The target is a DUF6915 domain-containing protein from Bacteroidota.

Target sequence: MAAPHIHAISSVKKYGGKMEDYIPIHAKMDCSKAYFPDNRHRVLTHNMFWVKEVMIPIFGEVITNSDGKLVSVKDICEQHILEDFRHKFIPTPQDYIENMEFLEWMQNGRTIPNSAKLLYKSNSSITYKNSIEN

Starting minibinder sequence: GIEKEIELLEEGIQELIKEFPQYRGKYEKLKKIVGDDPKKMQKFKLAFFIFNLPVKMVEEFAEEGELTEEQAEKIKKALFKLLVSQTKSILQ

Predicted structure:
């Protein structure tokens, strides 16, 4: 999982421990990619409502990392969101809705998003495995 | 255009309501409040469609044992409160 492991490296740098301590949390923050293959998937999970109402009930208020240190789940998730927004802000649900358009590819794949078009073009000439990214 | 987008959103919302029939009454009440402005209607339908997708995720988490049924119901109620708040913002 490319994006979750990148966030997990950052968590290790900030809190210590090992990547395995943080990967489940970051994977759950990014689980919405199954519904939107581009950055709009963040509307579902990259807000403090998701952190407070979903992440904390699942993982608890704190985890104990491999070093025995207590680390706040809220802090891990906030940092995940900040990293995805250049450390500048944490969007509210209103921020997403005011600035989002519904596109035809979101409705059962009626069109192909530009990011998927680039992937298909690359795959036509060269055999490789591509990561699912923002 | 915006009319086509509203049609596509309505189709998606009706599919969602087939899976979660308890949301039909809530949807129709909020839709009446939003009224006739196509831009507000598009944003309302987008908000309704988007914020009801996590209901599926939360139910899956409960089925897998990551949440209790009580926790899942609390979260679904909070999602509806969030939708009401977003509808109020759209009306302003």

All structures and effects on binding here are computed predictions, not measurements.

## Candidate 1

Can the binder substitutions Leu8 to Ile, Glu66 to Asp and Ala78 to Lys be expected to benefit binding? No, they are predicted to be inconsequential.

Asp66 keeps the salt bridge to target Lys28 and adds contact with target Ile58, while Lys78 pairs with target Glu53. Binder Gln86 loses a hydrogen bond, possibly offsetting these gains. The starting design stays.

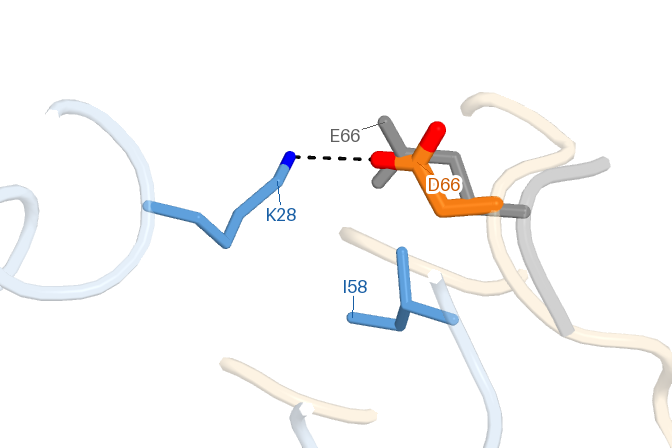
Glu66 to Asp near target Lys28 and Ile58, with the old side chain gray, the new one orange and target residues blue. Each close-up shows one of several predicted models, with close polar atoms joined by dashes; some don't hold up in repeat predictions, and the text doesn't count them.

## Candidate 2

With Glu5 to Lys and Gln42 to Arg, is binding predicted to be tighter than for the best design so far? No, about as tight.

Position 5 trades packing against target Phe102 for a salt bridge with neighbouring Glu101, and position 42 remains peripheral. The exchange appears even, and neither substitution is kept.

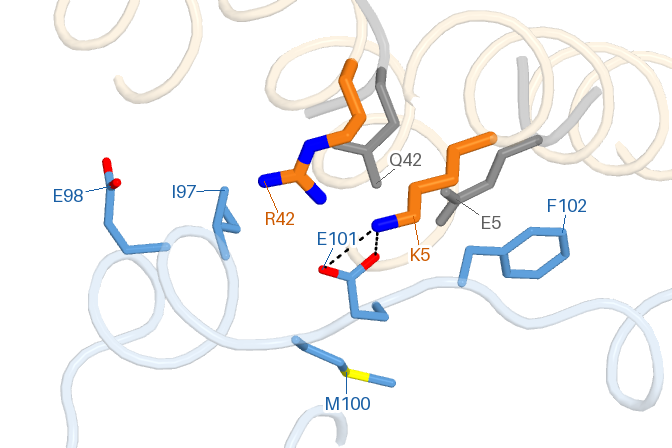
Glu5 to Lys and Gln42 to Arg, with target Met100, Glu101 and Phe102.

## Candidate 3

What would you expect Leu46 to Tyr to do to binding strength? Probably nothing, according to the prediction.

The binder shifts, but tyrosine rests against target Met100 as leucine does, suggesting that either bulky side chain can serve. Leu46 stays.

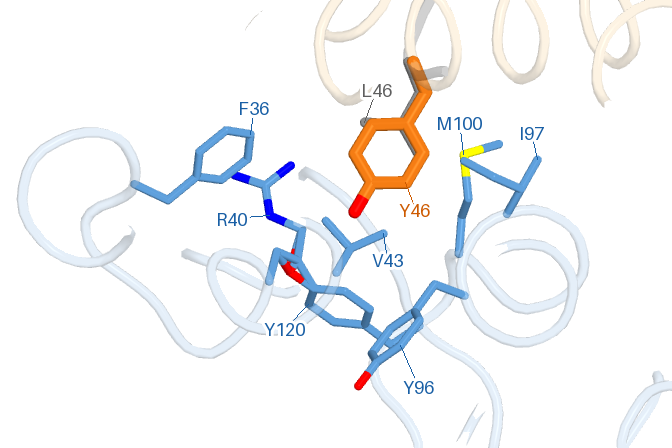
Leu46 to Tyr, with the old binder overlaid on the new pose, near target Ile97 and Met100.

## Candidate 4

Could you say whether Glu66 to Asp with Ala78 to Lys favours binding? The pair is predicted to be neutral.

Asp66 again reaches target Lys28 and Ile58. Lys78 retains alanine's contact with target Phe49 and bridges to target Glu53, but exposed charge pairs often gain little over their interactions with water, which may apply here. Neither is kept.

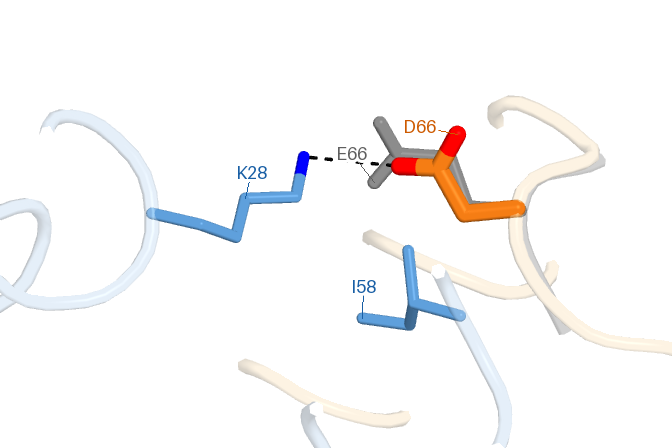
Glu66 to Asp beside target Lys28 and Ile58.

## Candidate 5

Can Leu46 to Gly be regarded as beneficial for engaging the target? No, it is predicted to be detrimental.

The side chain lying against target Met100 disappears, and the binder cannot be placed reliably. Glycine probably both removes hydrophobic packing and loosens the binder's third helix. Leu46 stays.

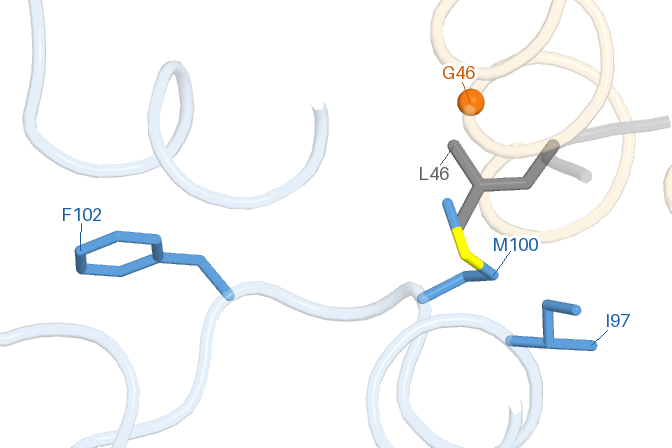
Leu46 to Gly, with target Ile97, Met100 and Phe102.

## Candidate 6

Do Lys56 to Val and Met57 to Glu make the best design so far bind more tightly? No, far less tightly in the prediction.

Lys56 only grazes target Tyr35, whereas Met57 nestles among target Ser32, Tyr35 and Trp50. The variant has no dependable bound arrangement. Burying a charge beside those rings is a plausible cause, although the substitutions are not separated. Both are dropped.

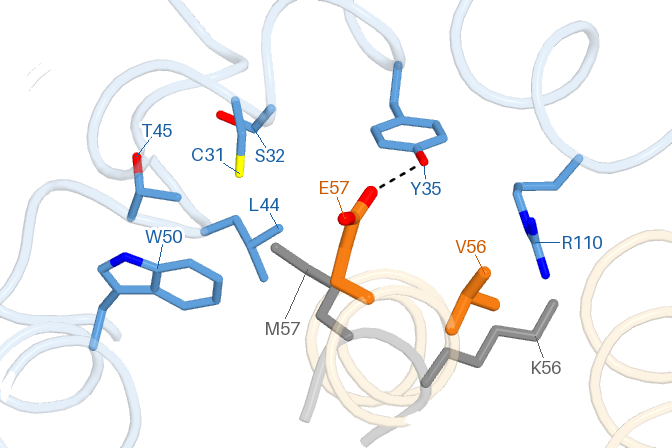
Met57 to Glu and Lys56 to Val, with target Ser32, Tyr35 and Trp50.

## Candidate 7

What should Phe49 to Tyr and Glu66 to Asp in the binder do to binding? They are predicted to strengthen it.

Neither ring at position 49 makes lasting target contact here. Asp66 keeps its bridge to target Lys28 and adds target Ile58, while binder Lys43 and Leu46 gain contacts with target Ile97. Earlier combinations containing Asp66 are neutral, so the source of the gain is unclear. Both substitutions are carried forward.

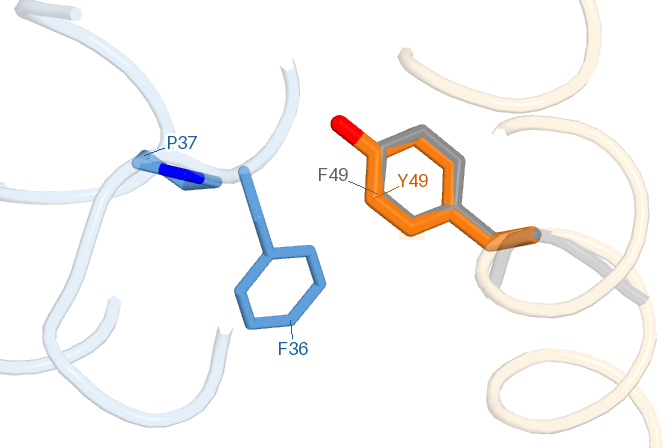
Phe49 to Tyr, with the old binder overlaid on the new pose, near target Phe36 and Pro37.

## Candidate 8

Are Ile50 to Met and Ile75 to Asn favourable for binding? No, they are predicted to be strongly unfavourable.

Ile50 sits against target Phe36 and Val43, and Ile75 against target Glu53 and Val54. With both replaced, the binder's placement becomes uncertain. Flexible methionine or polar asparagine could each spoil a snug fit, and both isoleucines stay.

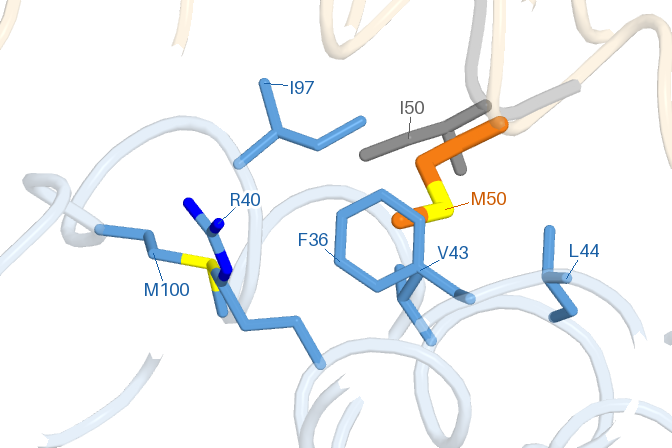
Ile50 to Met among target Phe36, Val43 and Leu44.

## Candidate 9

Can Leu8 to Phe, Gln71 to Asp and Leu82 to Ile be considered beneficial? No, their computed effect on binding is very detrimental.

No convincing complex emerges. Of the original residues, only Leu82 is well engaged, against target Phe49 and Pro93. Isoleucine branches closer to the backbone and may fit poorly there, but the other substitutions could also be responsible. None is kept.

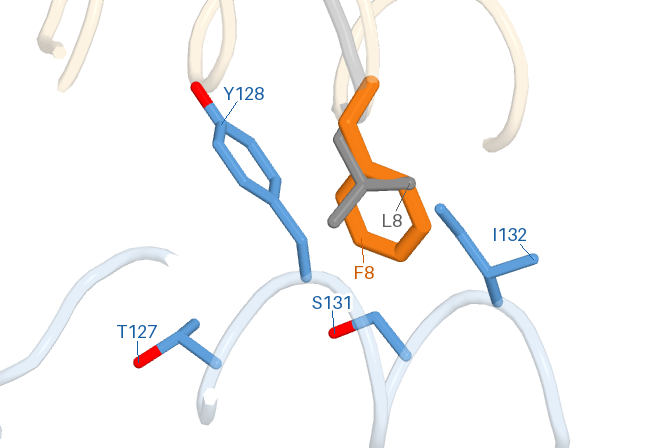
Leu8 to Phe, overlaid on the earlier pose, with target Tyr128 and Ile132.

## Candidate 10

Does the variant with Glu5 to Asp and Glu64 to Arg bind more tightly than the best design so far? No, it is modelled to bind far less tightly.

Asp5 loses a faint contact with target Glu101, and Arg64 puts a positive charge near target Lys28, where glutamate offers a negative one. Repulsion may contribute to the accompanying shift of the binder. Both are dropped.

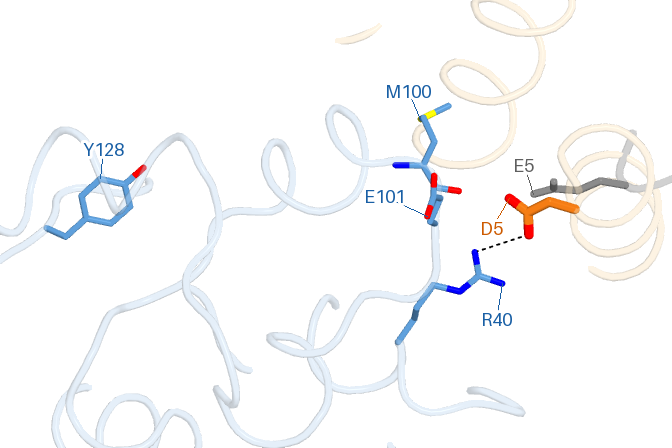
Glu5 to Asp, with target Met100 and Glu101.

## Candidate 11

What would you expect from Lys4 to Arg, Ala78 to Lys and Ser89 to Asn? Probably weaker binding, by the prediction.

Position 4 stays off the interface. Lys78 again pairs with target Glu53, but Asn89 loses serine's hydrogen bond to target Gln94. That loss may matter, though no substitution is isolated. None is kept.

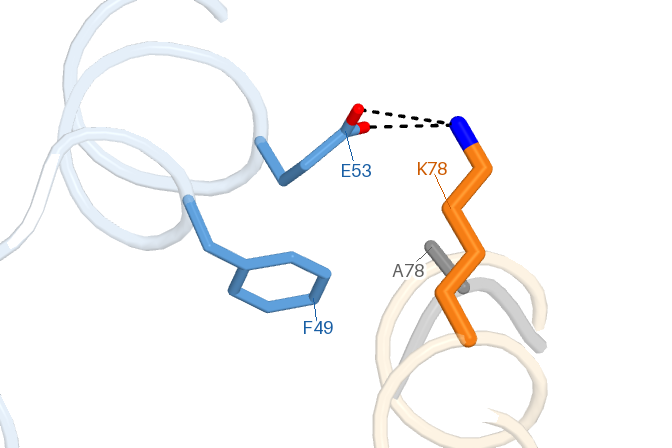
Ala78 to Lys beside target Phe49 and Glu53.

## Candidate 12

Is Leu82 to Phe a favourable change for binding? No, it is computed to be unfavourable.

Phenylalanine still meets target Phe49 and Pro93, but contacts elsewhere rearrange: binder Phe51, Met57 and Val58 gain some, while Asp66, Ala78 and Gln86 lose some. The larger ring may disturb the overall fit. Leu82 stays.

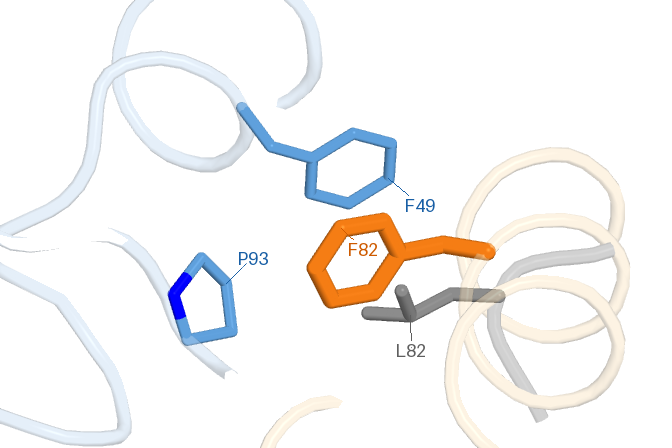
Leu82 to Phe, with target Phe49 and Pro93.

## Candidate 13

Can Ile75 to Leu be regarded as beneficial for binding? No, it is predicted to be highly detrimental.

Isoleucine fits against target Glu53 and Val54, whereas leucine leaves the binder without a reliable placement. Since both are hydrophobic and equal in size, shape appears to matter here. Ile75 stays.

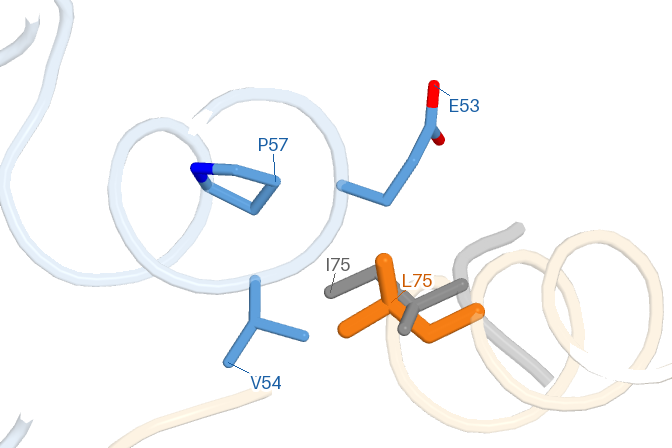
Ile75 to Leu near target Glu53, Val54 and Pro57.

## Candidate 14

Do Leu8 to Val, Lys43 to Trp and Ser89 to Thr tighten binding? No, predicted binding is much looser.

In the best design so far, Lys43 hydrogen-bonds to the backbone of target Ile97, Ser89 bonds to target Gln94, and Leu8 has no consistent partner. The variant cannot be docked with confidence. Bulky tryptophan is one suspect, but the cause is unresolved. All are dropped.

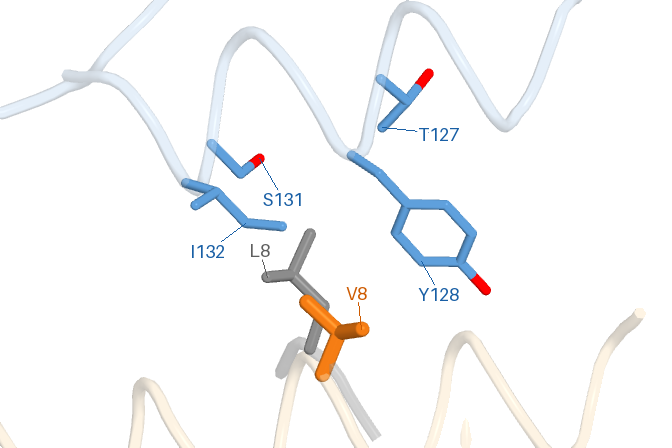
Leu8 to Val, overlaid on the earlier pose, with target Tyr128 and Ile132.

## Candidate 15

What, if anything, should Glu5 to Gln, Pro38 to Lys and Ser89 to Asn do to binding? They are expected to strengthen it.

Where Glu5 only brushes the like-charged target Glu101, neutral Gln5 lies against it and hydrogen-bonds to the backbone of target Phe102. Asn89 this time keeps the bond to target Gln94 and adds packing. Lys38 makes no lasting contact, though removing proline may steady its helix. All three are carried forward, with individual contributions unknown.

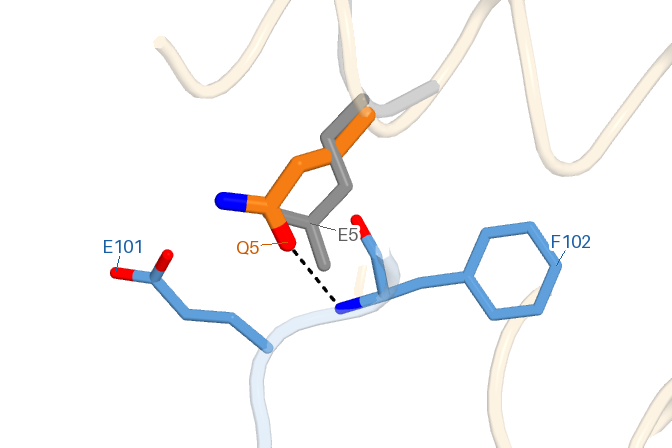
Glu5 to Gln, with the old binder overlaid on the new pose, beside target Glu101 and Phe102.

## Candidate 16

Would you call Gln5 to Met favourable for binding? No, the prediction is strongly unfavourable.

Methionine touches target Phe102 but loses the hydrogen bond to its backbone and the contact with target Glu101. Binder Leu8 and Lys43 also lose contacts, suggesting that the amide helps anchor this region. Gln5 stays.

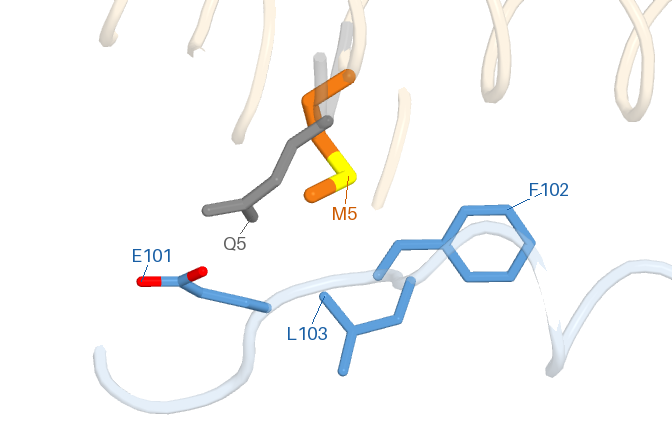
Gln5 to Met, with target Glu101, Phe102 and Leu103.

## Candidate 17

Can Gln5 to Tyr, Met57 to Tyr and Glu60 to Gln benefit binding? No, they are predicted to be very detrimental.

Tyr5 merely skims target Phe102, Tyr57 keeps methionine's partners, and Gln60 loses a light touch on target Tyr35. The missing backbone bond at position 5 echoes the previous candidate, although any of the three may contribute. None is kept.

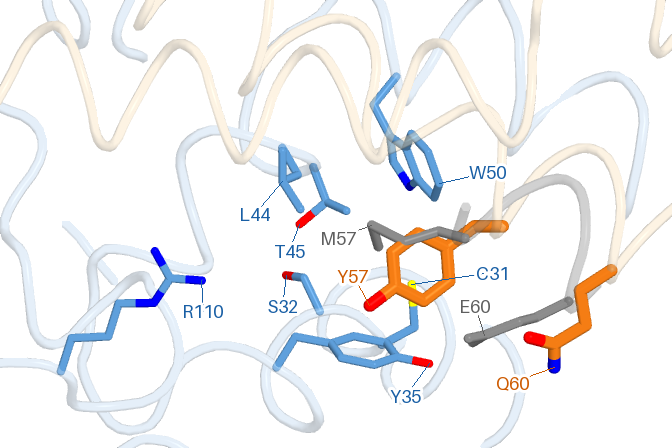
Met57 to Tyr and Glu60 to Gln, with target Ser32, Tyr35 and Trp50.

## Candidate 18

Does the Pro54 to Gln variant bind more tightly than the best design so far? Yes, far more tightly in the prediction.

Glutamine preserves proline's contact with target Leu44, hydrogen-bonds to that residue's backbone and reaches target Trp50. Binder Lys43 trades its backbone bonds for a salt bridge with target Glu98. Removing a mid-helix proline probably also stabilises the third helix. Gln54 is kept.

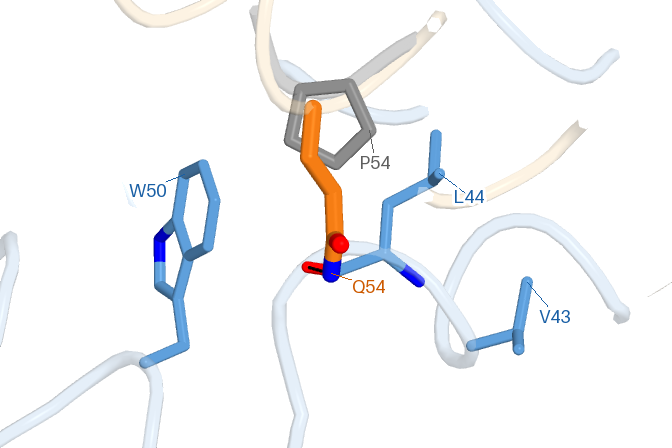
Pro54 to Gln among target Val43, Leu44 and Trp50.

## What the target wants

Candidate 18 is the best overall, with far better predicted binding than the start. It carries Glu5 to Gln, Pro38 to Lys, Phe49 to Tyr, Pro54 to Gln, Glu66 to Asp and Ser89 to Asn.

Final sequence: GIEKQIELLEEGIQELIKEFPQYRGKYEKLKKIVGDDKKKMQKFKLAFYIFNLQVKMVEEFAEEGDLTEEQAEKIKKALFKLLVSQTKNILQ

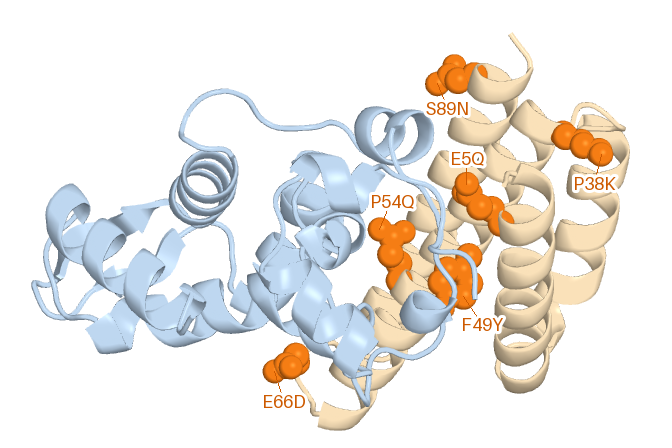
The final complex, with the target pale blue, the binder pale orange and side chains that differ from the start as orange spheres.

The predictions favour a closely fitted hydrophobic face: a bulky residue at binder position 46, with Ile50, Met57, Phe61, Ile75 and Leu82. They also favour polar groups that reach the target's backbone, especially Gln5 and Gln54. In the final complex, binder Tyr49 does this too, at target Met106 and Gln107. Acidic residues at binder positions 64 and 66 complement target Lys28, while binder Lys43 complements target Glu98.

The predictions argue against glycine at binder position 46, proline at 54, methionine at 5, leucine at 75 and phenylalanine at 82. Less certainly, they discourage a negative charge at 57 or a positive one at 64. Overall, they favour matching shape and well-placed hydrogen bonds over extra bulk or added surface salt bridges.